Minibinder variants against FKBP1B

The target is the peptidyl-prolyl cis-trans isomerase FKBP1B.

Target sequence: MGVEIETISPGDGRTFPKKGQICVVHYTGMLQNGKKFDSSRDRNKPFKFRIGKQEVIKGFEEGAAQMSLGQRAKLTCTPDVAYGATGHPGVIPPNATLIFDVELLNLE

Starting binder sequence: MIRFRQRRLDDEPYFFPKFEGDFYRVKASKKVDWNNFDPSVAEKLSPEEVEEFAEVVEQLDNPDLLHVV

Computed backbone of the complex, before any changes:
């Protein structure tokens, strides 16, 4: 897979997202140089997405799928599982490796 | 720059901008001037498509929900 996962705080180790469930997370996204480009924590509002529906970049989705409930992890997403050669104009440059600090708060 | 959100469709990335009250989609590989958006380069969503992509539309209509993930 194109995403690397490093545990910051363990989860329960047994409750993992299933396709179609809503993942409730906090995240902070950073460029490889440490520059933050987005954070749900800055908005004080968790982000929700339905896993398995391609609503987020591939690396974020694949990384979240491997996290258990309550886990906080660092996801390192190479460009091929992030925004690729196009980037996200105005925010993510072309061919950028992205780092996400993600905490899986709940599954709904 | 206008608001837009990426979503993948059949593993292909698309951008979904909102412009002057309407919603559009365009392949991420297409060159677009996001500082001077020209809606003719993108496909306008029909009412049926707005319902189909409701999670994207909701993010574009609600700044607190617009995320770069």
């Amino acid at each position: 897979m194109g995403v690397e996962i490093e545990t910051i705080s363990p989860g329960d180790g047994r409750t993992f997202p299933k396709k179609g469930q809503i993942c409730v997370v906090h995240y902070t996204g950073m460029l490889q140089n440490g520059k933050k480009f987005d954070s749900s924590r800055d908005r004080n509002k968790p982000f929700k997405f339905r896993i398995g529906k391609q609503e987020v970049i591939k690396g974020f989705e694949e990384g979240a799928a491997q996290m258990s409930l309550g886990q906080r992890a660092k996801l390192t997403c190479t460009p091929d599982v992030a925004y690729g050669a196009t980037g996200h104009p105005g925010v993510i440059p072309p061919n950028a490796t992205l780092i996400f600090d993600v905490e899986l708060l709940n599954l709904e | 720059m206008i608001r837009f959100r990426q979503r993948r469709l059949d593993d292909e990335p698309y951008f979904f901008p909102k412009f002057e009250g309407d919603f559009y989609r365009v392949k991420a590989s297409k060159k677009v001037d996001w500082n001077n958006f020209d809606p003719s380069v993108a496909e306008k969503l029909s009412p049926e498509e707005v319902e189909e992509f409701a999670e994207v539309v909701e993010q574009l209509d609600n700044p607190d929900l617009l995320h770069v993930v």

All structures and reported effects are computed predictions, not measurements.

The first step puts isoleucine in place of both Met1 and Val69 of the starting binder, which serves as the baseline. Binding is expected to decrease sharply. Met1 only grazes target Pro89 and Gly90, whereas Val69 sits among target Tyr27, Phe47, Val56 and Phe60, with backbone hydrogen bonds to Ile57 and Tyr83. The variant has no reliable bound structure. Crowding of that hydrophobic pocket is plausible, but this step cannot separate the two mutations.

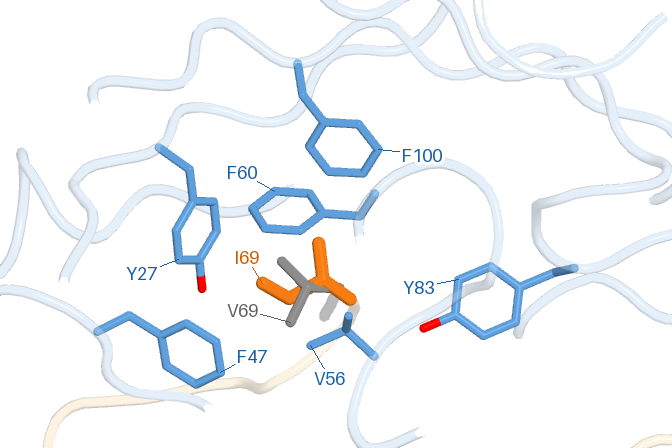
Isoleucine (orange) in place of binder Val69 (gray), with target residues including Tyr27, Val56 and Phe60 in blue. Throughout, dashed lines are the polar contacts of just the one model drawn; some don't hold up in repeat predictions, and the text doesn't count them.

Next comes lysine in place of binder Arg8, on the first strand. In predicted binding, this is a large setback. Arg8 lies against target Gln54 and Lys58, pairs backbones with Gln54, hydrogen-bonds to the Val56 backbone and forms a salt bridge with Glu61. The variant cannot be placed with confidence, suggesting that positive charge alone does not replace arginine's reach and multiple hydrogen-bond donors.

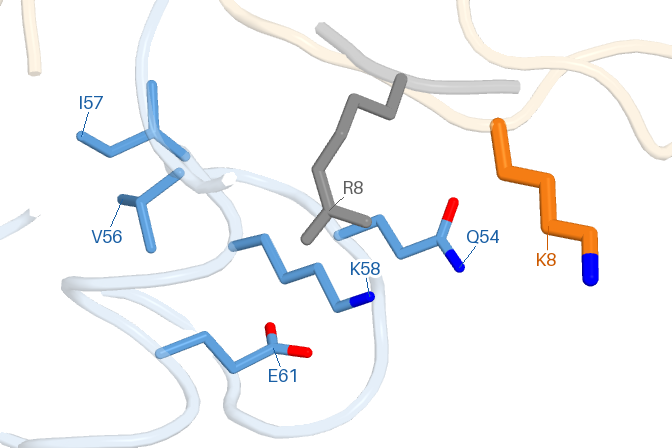
Lysine in place of binder Arg8, with target Gln54, Val56, Lys58 and Glu61.

With histidine in place of binder Arg7 and tryptophan in place of His67, the target is predicted to be engaged worse than by the baseline. Arg7 hydrogen-bonds to the target Lys53 backbone and rests on Glu55. His67, in the binder's tail, hydrogen-bonds to target Tyr27 and Arg43 and leans on Tyr27 and Phe47. The new contacts are uncertain, and either mutation could be responsible.

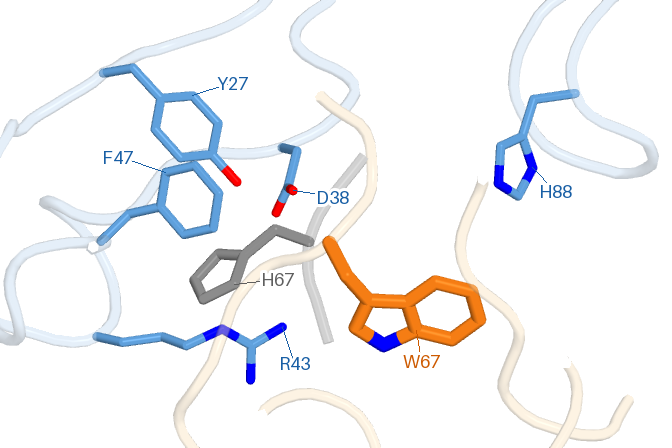
Tryptophan in place of binder His67, with target Tyr27, Arg43 and Phe47.

Given lysine in place of Arg5, on its first strand, the binder is expected to bind more readily. Arginine hydrogen-bonds to the backbone of target Glu55, while lysine only brushes that residue, so the contacts do not explain the gain. Lys5 joins the baseline.

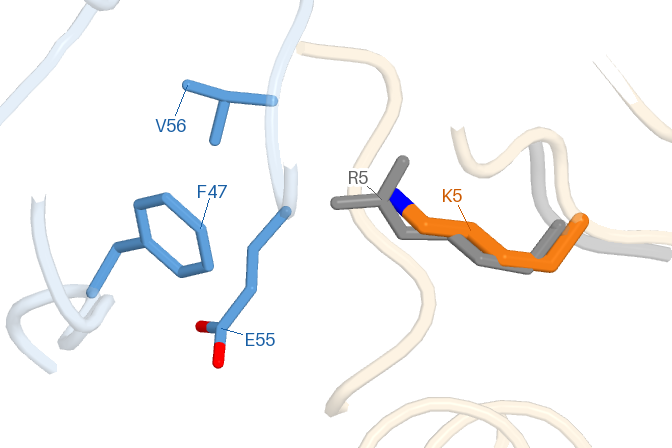
Lysine in place of binder Arg5, with target Phe47, Glu55 and Val56.

With threonine in place of binder Arg8, predicted binding is much weaker. In this baseline Arg8 rests on target Gln54 and pairs with its backbone, while the variant has no dependable placement. Threonine generally suits strands, but like lysine it lacks the guanidinium group that this site appears to favor.

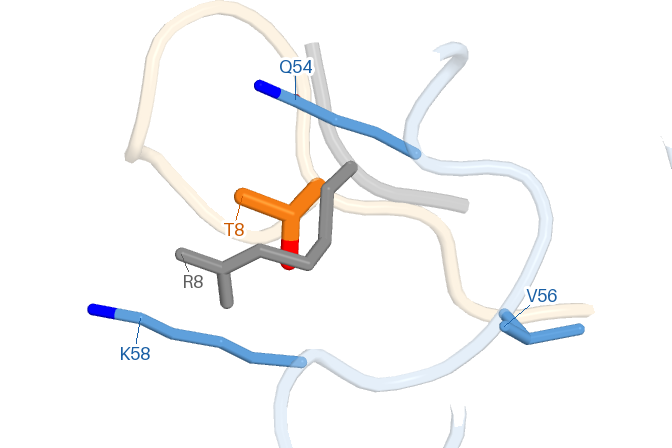
Threonine in place of binder Arg8, with target Gln54, Val56 and Lys58.

Isoleucine in place of Val69, now alone, yields a binder predicted to grip far less firmly. Valine's seat among target Tyr27, Phe47, Val56 and Phe60 gives way to an uncertain binding mode. The pocket seems to lack room for an extra carbon, and this mutation could by itself account for the loss in the first step.

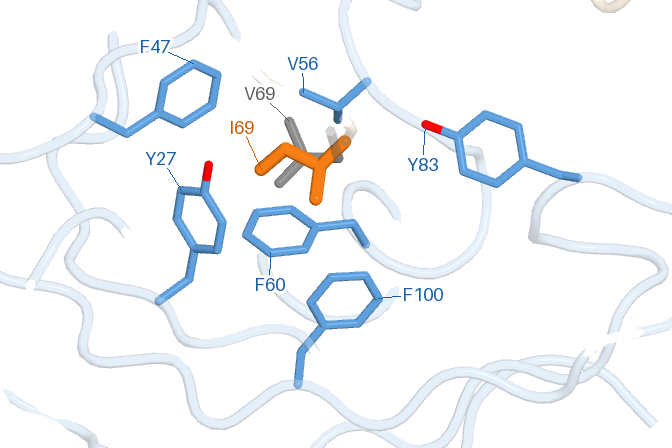
Isoleucine in place of binder Val69, with target Tyr27, Phe47, Val56 and Phe60.

Another step combines serine in place of binder Gln6 with isoleucine in place of Val69. Binding is expected to fall far below the baseline. Gln6 lies against target Tyr83, which also hydrogen-bonds to the binder's Val69 backbone. No trustworthy complex emerges, and since isoleucine alone is so costly, the effect of serine is unknown.

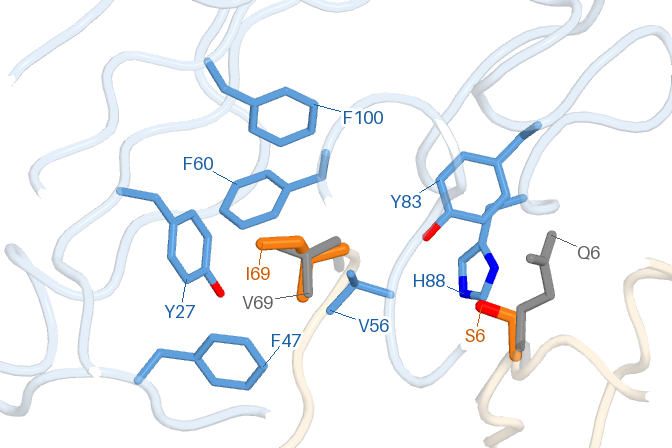
Serine in place of binder Gln6 and isoleucine in place of Val69, with target Phe60, Tyr83 and His88.

The binder then takes isoleucine in place of Leu9, on the first strand, and aspartate in place of its own Glu55, on the second helix. In predicted binding, this is an improvement. Either residue at position 9 just skims target Gln54, and either acid at 55 sits against the like-charged target Glu55. Elsewhere, binder Val69 gains contact with target Phe100, Met1 leaves target Pro89 and Gly90, and Arg8 loses its backbone bond to target Gln54. The shorter acid may ease repulsion, but neither mutation is isolated. Both enter the baseline.

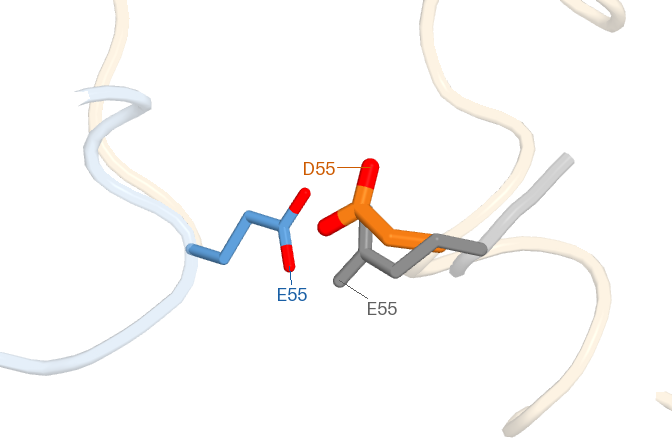
Aspartate in place of binder Glu55, with target Glu55.

With tyrosine in place of binder Arg7, modelled engagement of the target is far worse. The ring lies against target Glu55 but loses arginine's hydrogen bond to the target Lys53 backbone. Binder Asp55 and Val69 also lose their packing with target Glu55 and Phe100 respectively, although Arg8 regains its backbone pairing. A long, flexible donor probably suits this position better than a ring.

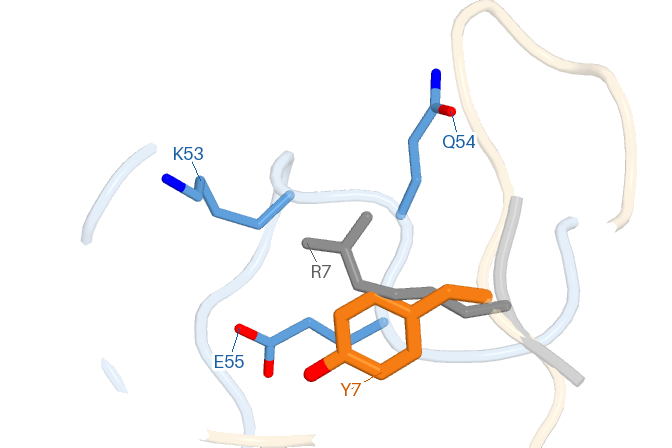
Tyrosine in place of binder Arg7, with target Lys53, Gln54 and Glu55.

Carrying methionine in place of Phe4, on its first strand, the binder is expected to bind about as before. Phenylalanine covers target His88 and Pro89, while methionine keeps only Pro89. Renewed contacts from binder Met1 and Arg8 may compensate. The baseline keeps Phe4.

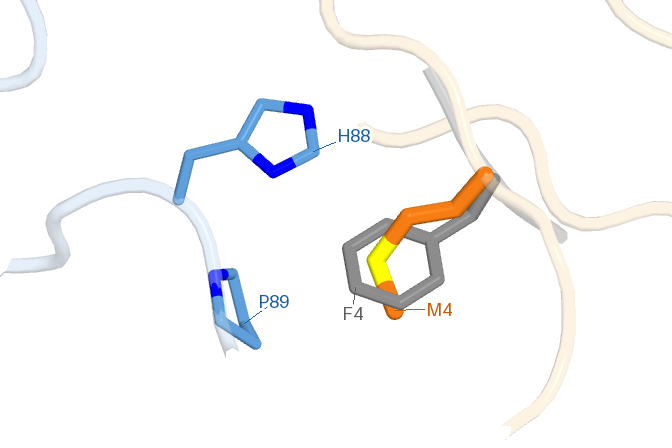
Methionine in place of binder Phe4, with target His88 and Pro89.

With leucine in place of binder Ser29, predicted binding is about the same. This loop position hardly reaches target Thr86 with either side chain, so the added hydrophobic surface probably goes unused. Ser29 stays.

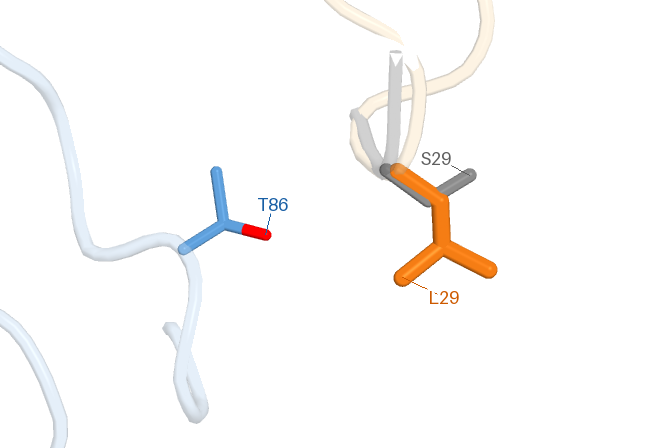
Leucine in place of binder Ser29, with target Thr86.

Asparagine in place of His67 yields a binder predicted to grip much more firmly. Histidine's hydrogen bonds to target Tyr27 and Arg43 disappear, and asparagine makes only glancing contact with those residues, Asp38 and Phe47. However, binder Gln6 gains hydrogen bonds to target His88 and the Gly87 backbone, and binder Val68 settles against His88. Binder Phe15, Ala28 and Val68 give up interactions with target His88, Thr86 and Asp38 respectively. The smaller residue may let the binder seat better against the target's His88 loop. Asn67 joins the baseline.

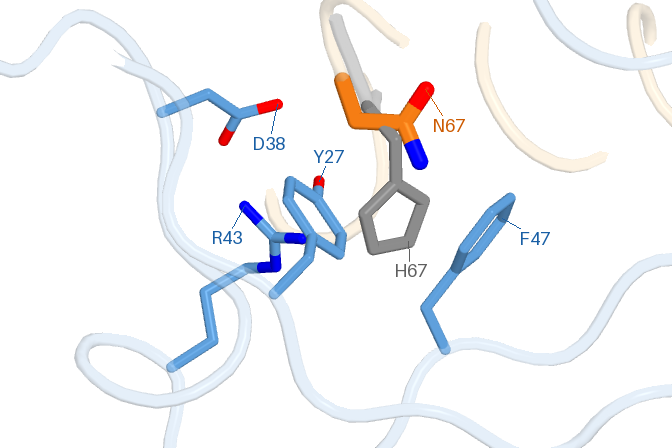
Asparagine in place of binder His67, with target Tyr27, Asp38, Arg43 and Phe47.

Once isoleucine is in place of binder Ala28, binding is expected to decrease. This loop alanine scarcely meets target Thr86, whereas isoleucine presses against it. The added contact does not explain the loss, though a bulky, branched group may fit poorly beside this polar residue.

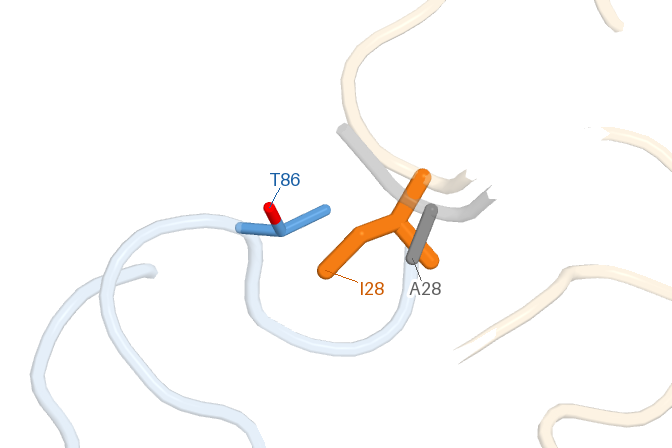
Isoleucine in place of binder Ala28, with target Thr86.

The following step pairs glycine in place of binder Asp11 with histidine in place of Asn67. For predicted binding, it is a large move backward. Glycine keeps the loop's backbone hydrogen bond to target Gln54 but loses the side-chain one. Histidine recovers its bonds to target Tyr27 and Arg43, while binder Gln6 loses those to target Gly87 and His88. Restoring histidine could explain the drop alone, leaving glycine's share unclear.

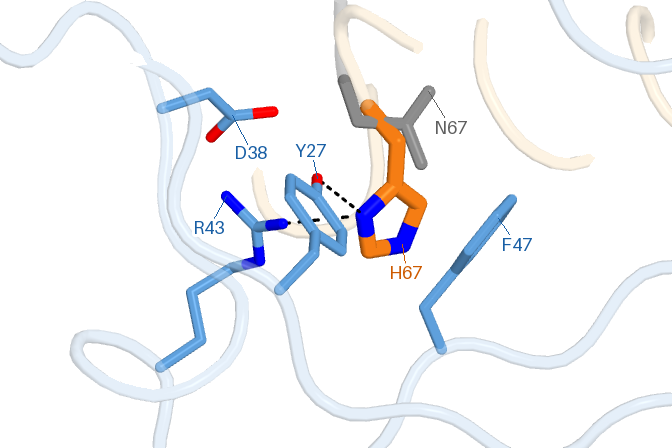
Histidine in place of binder Asn67, with target Tyr27, Asp38, Arg43 and Phe47.

With arginine in place of binder Asp55, the target is predicted to be engaged far less well. Arginine turns the like-charge pairing with target Glu55 into a salt bridge and hydrogen-bonds to the target Lys48 backbone. Yet binder Gln6 again loses its bonds to target Gly87 and His88, suggesting that a locally attractive contact shifts the binder out of a better overall fit.

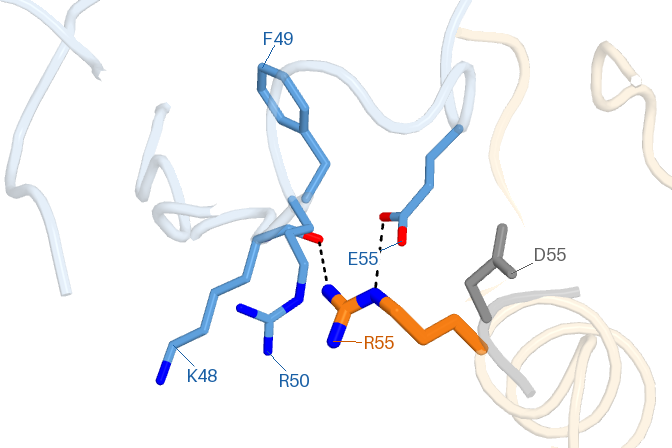
Arginine in place of binder Asp55, with target Lys48 and Glu55.

Given alanine in place of Val69, the binder is expected to bind much less readily. Alanine still touches target Tyr27 and Phe60 but loses Val56, and its backbone bonds to Ile57 instead of Tyr83. The hydrogen bonds from binder Gln6 also vanish. Alanine appears to underfill the pocket that isoleucine may crowd.

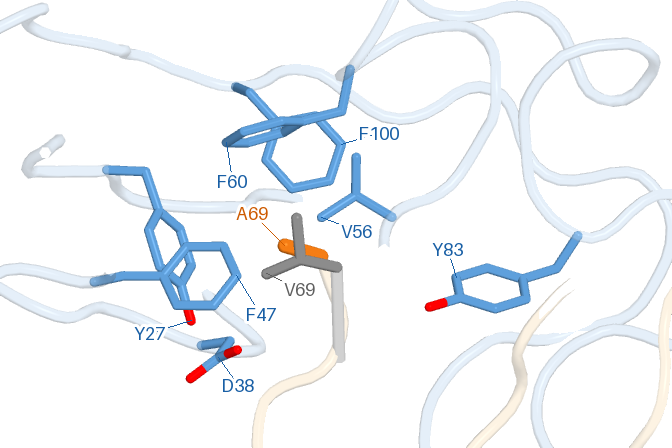
Alanine in place of binder Val69, with target Tyr27, Val56, Phe60 and Tyr83.

The best design overall carries Lys5, Ile9, Asp55 and Asn67. It is predicted to bind far better than the start, with a confidently modelled interface.

Final binder sequence: MIRFKQRRIDDEPYFFPKFEGDFYRVKASKKVDWNNFDPSVAEKLSPEEVEEFADVVEQLDNPDLLNVV

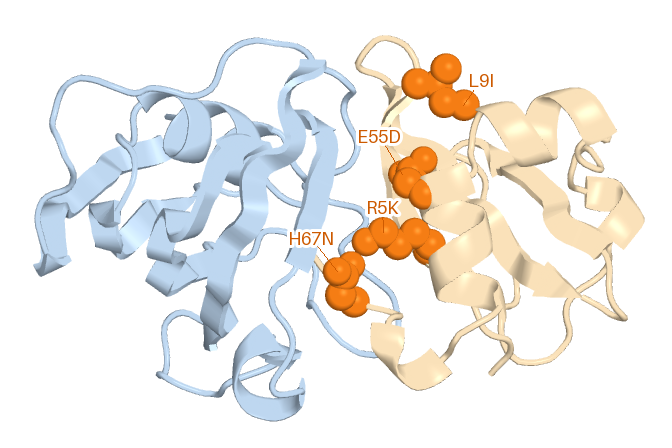
The final complex, with the target pale blue, the binder pale orange and side chains that differ from the start as orange spheres.

The predictions favor a binder whose tail fills the target's hydrophobic pocket, with Val68 against target Phe37, Tyr83, His88, Val91 and Ile92, and valine, rather than isoleucine or alanine, at 69. On the binder's first strand, they favor arginines at 7 and 8, which reach the target's backbone and Glu61. The best design also has Gln6 bonding to the target's His88 loop, Asp10 and Asp11 holding target Gln54, and hydrophobic side chains at 4, 15 and 34 around target Pro89.

Among the other binder positions, lysine is preferred to arginine at 5 and asparagine to histidine at 67, while methionine at 4 and leucine at 29 are tolerated. The predictions argue against tyrosine at 7, lysine or threonine at 8, isoleucine at 28 and arginine at 55, even where the mutation adds a local contact.